Mutating a minibinder against a Mop domain-containing protein

The target, a Mop domain-containing protein: MKVSARNVFEGIVGSVHSGTVNAEVGIELPSGDKLVAVITLESVKSLQLTPGKPVLALIKAPWVMLMTDASGIRLSARNCLAGKVTSVNAGAVNAEVVVTLPGGTELTAIVTNDAVAELGLAPGVAASAVIKASNIILGVPA

The starting binder: SPYSEAFKRRILEVSERALEKGQLTPEDVRARAEEYADEGDPAFAAKYEREMGEVMERLRRAQ

All structures and binding effects here are computed predictions, not experimental measurements.

1. The first candidate is Ile11Met/Glu35Ala. Binder Ile11, in helix 1, rests against target Ile12 and Pro54, while Glu35, in helix 2, forms a salt bridge with target Lys53. Predicted binding comes out weaker than for the parent sequence, which is kept. Met11 retains the nonpolar contacts, but Ala35 makes no lasting contact, and binder Arg10 loses its salt bridge to target Glu28. The missing charge pairs may explain the decline.

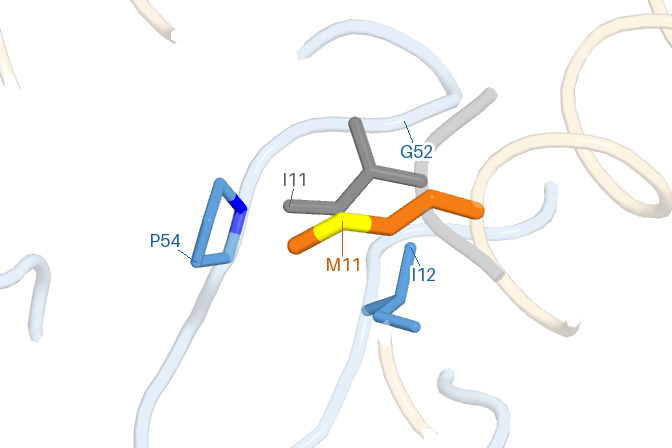
Ile11Met near target Ile12, Gly52 and Pro54, with the old side chain gray, the new one orange and target residues blue. Only one of the repeated predictions is pictured each time, with dashes for its possible hydrogen bonds; only those that persist from model to model count as bonds in the text.

2. Next is Phe7Gln/Arg32Ser. Binder Phe7, in helix 1, covers target Glu10, Gly11, Ile12, Pro30 and Pro54. Arg32, in helix 2, lies along target Lys53 and hydrogen-bonds to Thr50 and the Gly52 backbone. Per the model, the pair probably lowers affinity sharply. The binder cannot be placed reliably, perhaps because glutamine is a poor cover for a largely nonpolar patch and serine is short.

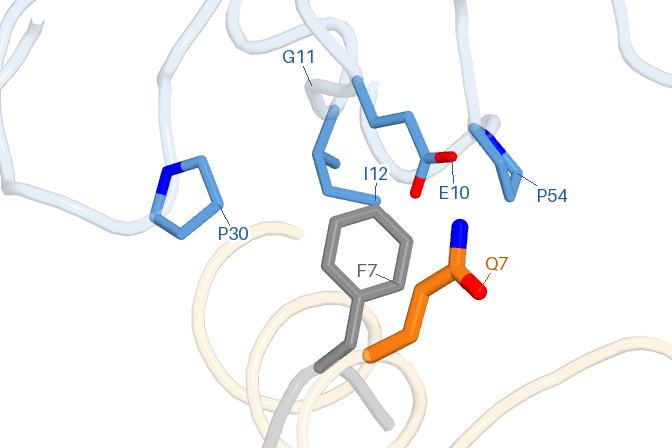
Phe7Gln near target Glu10, Gly11, Ile12, Pro30 and Pro54.

3. Leu24Ile/Arg32Lys changes a binder loop residue that touches target Pro51, along with the arginine beside target Lys53. With these in place, the binder is predicted to underperform the parent sequence. Ile24 still meets Pro51, and Lys32 keeps the Thr50 and Lys53 contacts, shifting its backbone hydrogen bond from Gly52 to Pro51. Such similar contacts do not explain the drop.

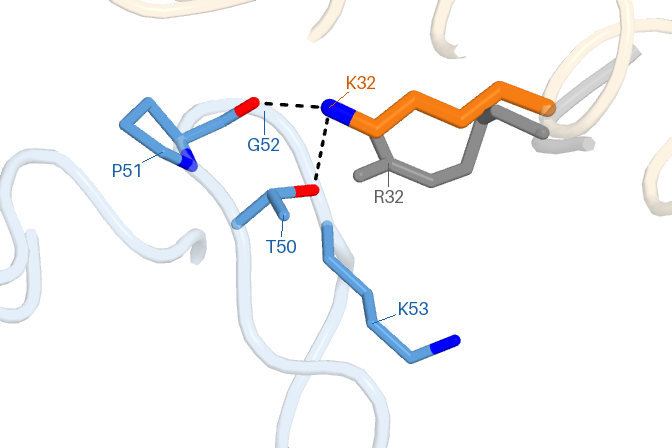
Arg32Lys near target Thr50, Pro51, Gly52 and Lys53.

4. In Arg10Glu/Leu24Lys, the mutations replace helix 1's Arg10, salt-bridged to target Glu28, and the leucine on target Pro51. Against the target, this makes for a much worse binder in the prediction. No dependable arrangement emerges. Reversing the charge probably turns attraction to Glu28 into repulsion, and lysine may suit the proline surface less well than leucine.

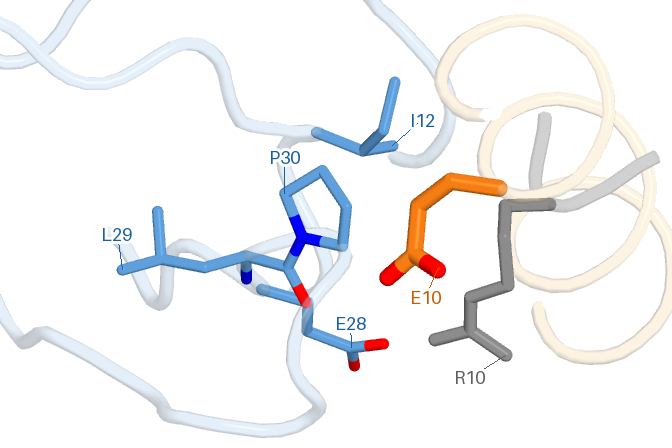
Arg10Glu near target Ile12, Glu28, Leu29 and Pro30.

5. Arg17Lys/Glu35Lys alters two salt-bridging residues: Arg17, in helix 1, pairs with target Glu28, and Glu35 with target Lys53. The computed binding verdict is that the design has worsened greatly. The model finds no convincing complex. Position 17 stays positive, so the likelier cause is a lysine at 35 facing the target's own lysine.

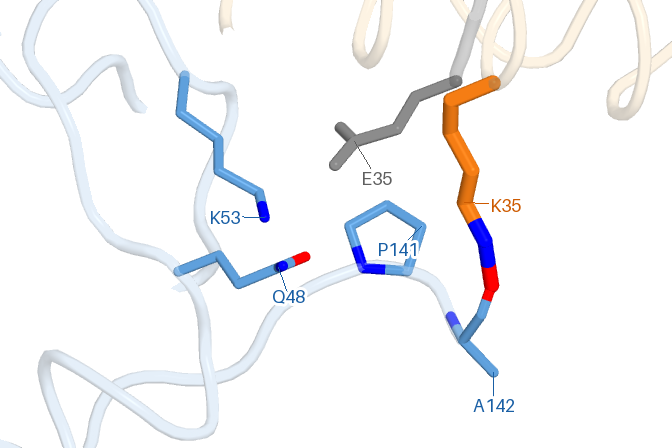
Glu35Lys near target Gln48, Lys53 and Pro141.

6. Consider Tyr3Arg/Arg32Gln. Tyr3, in the binder's opening loop, touches target Pro54, and Arg32 makes its hydrogen bonds close to the like charge of target Lys53. The predicted verdict is favorable, and this candidate becomes the parent sequence. Arg3 keeps the Pro54 contact and adds a salt bridge to target Glu10. Gln32 gives up the hydrogen bonds but stays against Lys53, while binder Leu24 and Tyr36 pick up target Thr50 and Pro54, respectively. The new charge pair and the relief of repulsion could both contribute.

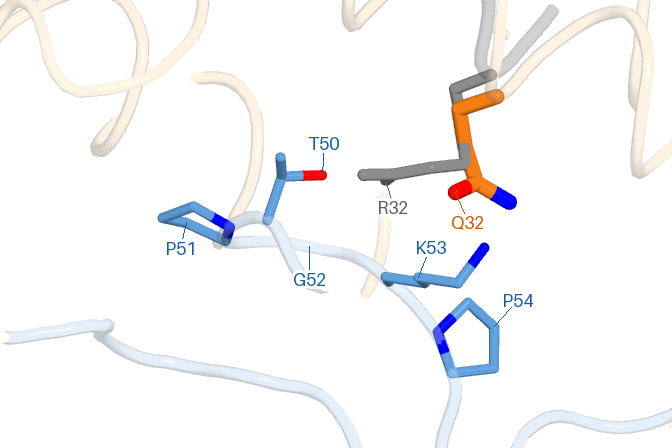
Arg32Gln near target Thr50, Pro51, Gly52, Lys53 and Pro54.

7. The next candidate carries Val14Ile/Asp28Gln. Binder Val14, in helix 1, sits against target Ile12 and Gly52, and Asp28, in helix 2, against target Thr50. Modelled binding comes out stronger than for the parent sequence, so both mutations are carried forward. Ile14 extends to target Pro51 as well, and Gln28 stays on Thr50. The extra carbon at 14 plausibly fills space, though its effect cannot be separated from losing the charge at 28.

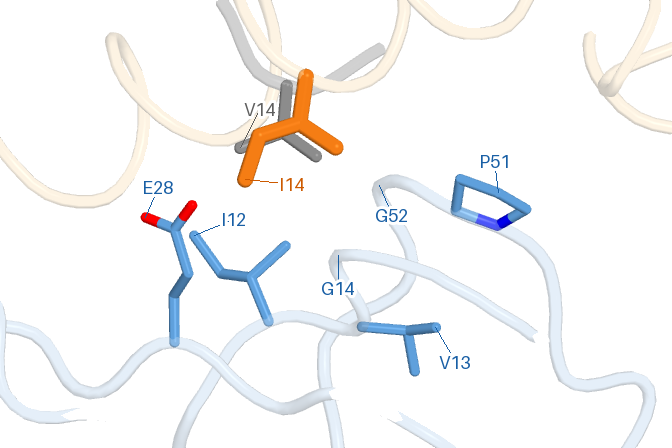
Val14Ile near target Ile12, Glu28, Pro51 and Gly52.

8. Ile14Ser/Gln32Gly replaces the isoleucine spanning target Ile12, Pro51 and Gly52, and the glutamine that now hydrogen-bonds to target Lys53. According to the model, affinity probably falls steeply. Ser14 only grazes the surface, Gly32 has no persistent contact, and binder Arg10 trades its bridge with target Glu28 for contacts with Leu29 and Pro30. Lost nonpolar bulk is a likely cause, and glycine may also loosen helix 2.

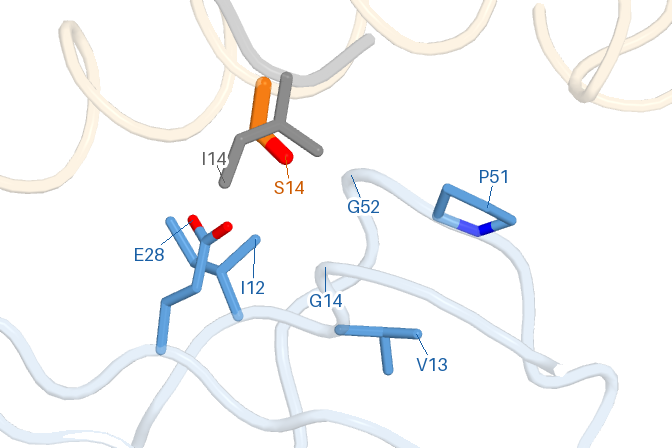
Ile14Ser near target Ile12, Glu28, Pro51 and Gly52.

9. Arg3Met/Phe7Met changes the arginine paired with target Glu10 and the ring that reaches from Glu10 to Pro30 and Pro54. With two methionines in place, the binder is expected to fall far short of the parent sequence. Met3 has no salt bridge and only brushes Pro54, while Met7 keeps just Ile12 and Pro54. Methionine is nonpolar, but it apparently cannot match the coverage of a flat ring.

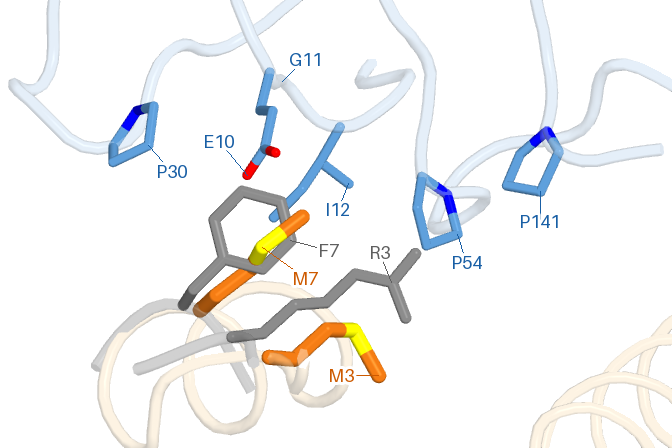
Arg3Met/Phe7Met near target Glu10, Gly11, Ile12, Pro30 and Pro54.

10. Arg3Gln/Glu35Trp mutates the binder's salt-bridge partners for target Glu10 and Lys53. In the prediction, this makes for a far poorer binder. Gln3 drifts out of regular contact. Trp35 lies against target Lys53, Pro54 and Pro141, but binder Gln32 loses its hydrogen bond to Lys53. The added surface seems not to repay the loss of both charge pairs.

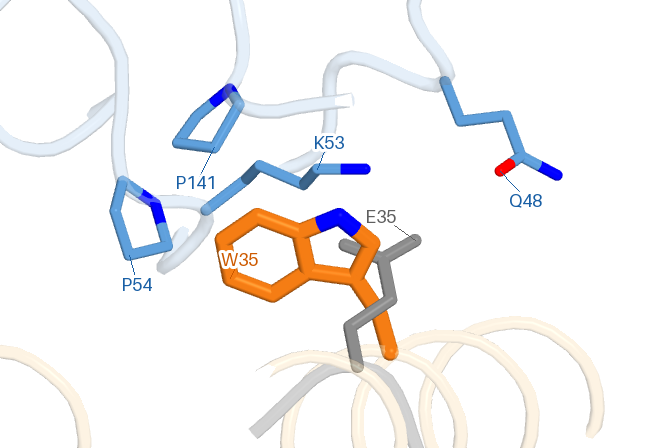
Glu35Trp near target Gln48, Lys53, Pro54 and Pro141.

11. Now take Arg10Asn/Gln23Asn. Binder Arg10 lies across target Ile12 and pairs with Glu28, whereas Gln23, in a loop, only skims target Pro51. The modelled verdict is that binding has worsened. Asn23 remains marginal, and Asn10 makes only faint contact with Ile12 and Pro30. Binder Ile14, Leu24 and Gln32 also shed contacts. Position 10 probably needs both length and positive charge, which fits the earlier result with glutamate.

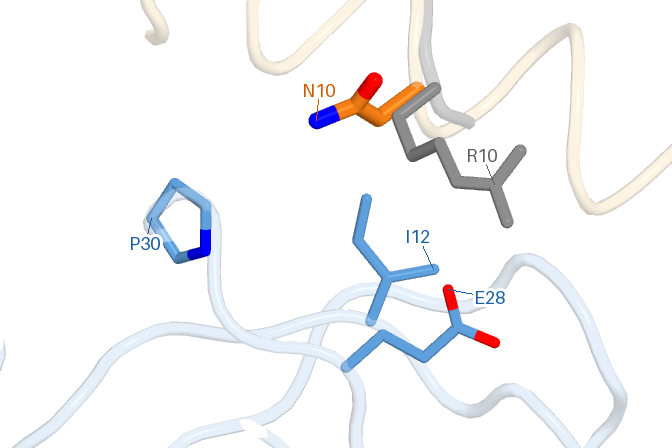
Arg10Asn near target Ile12, Glu28 and Pro30.

12. Phe7Asn/Glu39Trp replaces the ring over target Gly11 and its neighbors, plus a helix 2 glutamate at the fringe of target Pro141. The predicted verdict is strongly unfavorable. The binder's position becomes uncertain. Since Glu39 has little contact to lose, a small polar residue at 7 is the main suspect, though the bulky tryptophan could also interfere.

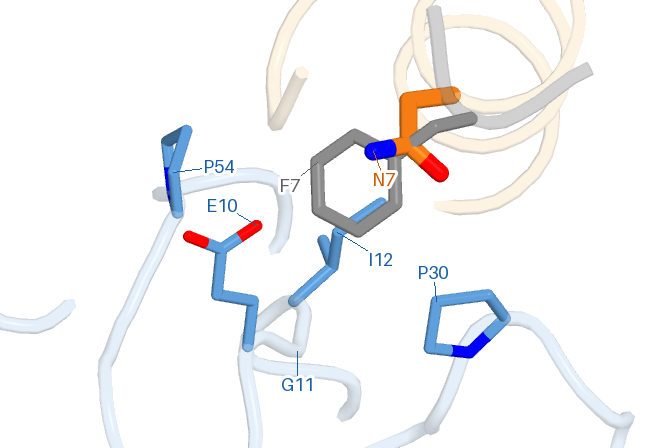
Phe7Asn near target Glu10, Gly11, Ile12, Pro30 and Pro54.

13. Phe7Thr/Ile11Phe changes adjacent turns of helix 1, both in contact with target Ile12 and Pro54. Computed binding comes out far weaker than for the parent sequence. There is no trustworthy complex to inspect. A ring one turn along apparently cannot stand in for the ring at 7, and may crowd the space that isoleucine fits.

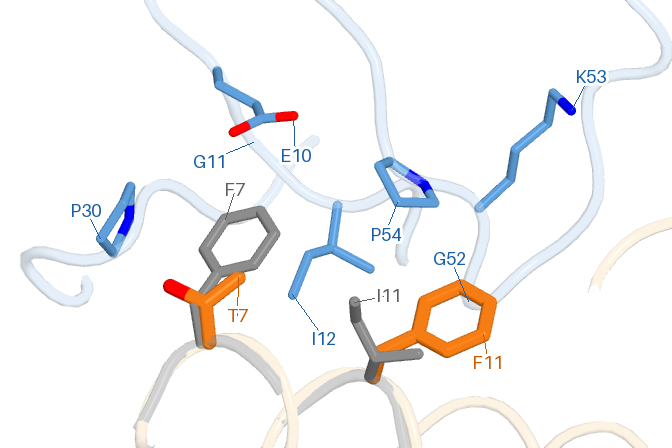
Phe7Thr/Ile11Phe, overlaid on the parent sequence's pose, near target Gly11, Ile12, Pro30 and Pro54.

14. In Phe7Arg/Ala18Lys, the ring on target Ile12 and Pro30 changes together with a small helix 1 residue against target Pro51. Per the model, these mutations probably cut affinity severely. No well-defined binding mode results. Both put long, charged side chains on mostly nonpolar surface, where shedding water would be costly.

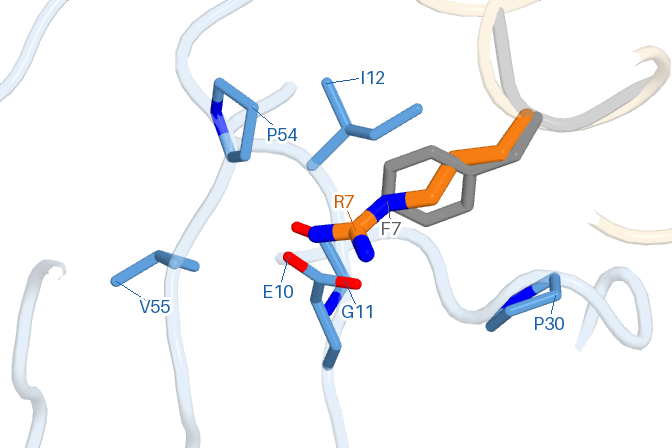
Phe7Arg, overlaid on the parent sequence's pose, near target Glu10, Gly11, Ile12, Pro30 and Pro54.

15. Phe7Tyr/Glu35Asn adds a hydroxyl to the ring over target Gly11 and replaces the partner of target Lys53. The resulting binder is predicted to trail the parent sequence by a wide margin. Its placement is unresolved. The hydroxyl may lack room or a hydrogen-bond partner, but asparagine also cannot form the salt bridge, so tyrosine alone cannot be blamed.

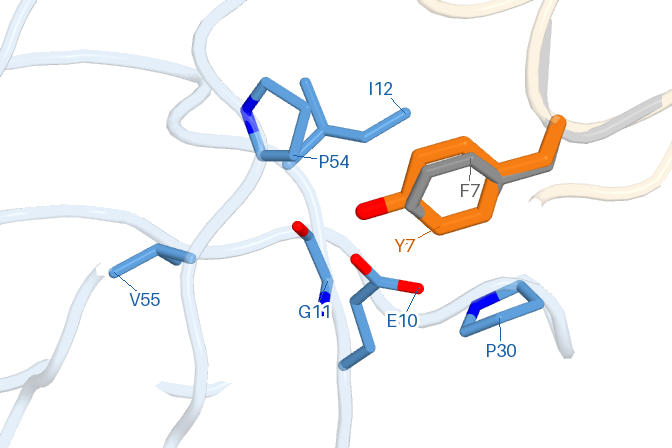
Phe7Tyr, overlaid on the parent sequence's pose, near target Gly11, Ile12, Pro30, Pro54 and Val55.

16. Phe7Ser/Glu35His alters the same binder residues, which contact the patch around target Ile12 and the charge of Lys53. Against the target, this makes for a much worse predicted binder. Again the model cannot settle on a complex. Serine would leave the patch largely uncovered, and histidine offers no negative charge.

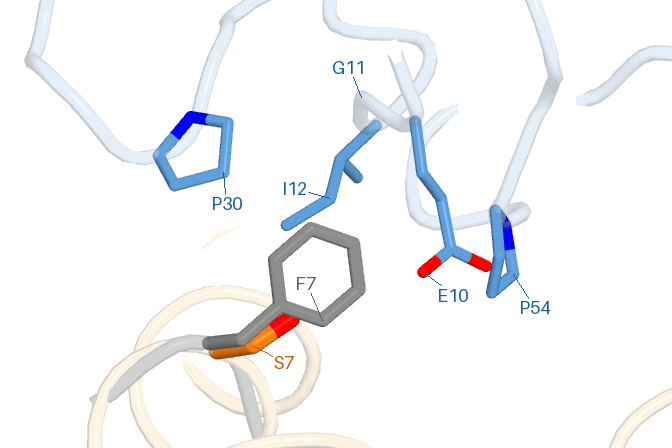
Phe7Ser, overlaid on the parent sequence's pose, near target Glu10, Gly11, Ile12, Pro30 and Pro54.

The best design overall is candidate 7, carrying Tyr3Arg/Val14Ile/Asp28Gln/Arg32Gln. It is predicted to bind far better than the starting binder, with a confidently modelled interface.

Its sequence: SPRSEAFKRRILEISERALEKGQLTPEQVRAQAEEYADEGDPAFAAKYEREMGEVMERLRRAQ

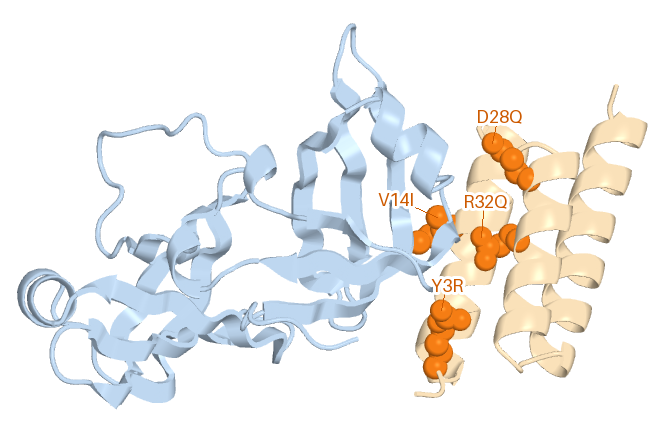
The final complex, with the target pale blue, the binder pale orange and side chains that differ from the start as orange spheres.

For this target, the predictions favor a nonpolar face on helix 1, flanked by complementary charges. Binder Phe7 covers the patch around target Gly11, Ile12, Pro30 and Pro54, and Ile11, Ile14 and Ala18 continue that face toward Pro51. Binder Leu24 and Gln28 meet target Thr50, and Tyr36 meets Pro54. Around this core, the favored residues are arginines at 3 and 10 for target Glu10 and Glu28, and a glutamate at 35 with a neutral glutamine at 32 for target Lys53.

The predictions argue against replacing Phe7, even with methionine or tyrosine, against shrinking positions 14 and 32, and against removing or reversing the charges at 3, 10 and 35. Because every candidate carries two mutations, these preferences for individual positions remain inferences.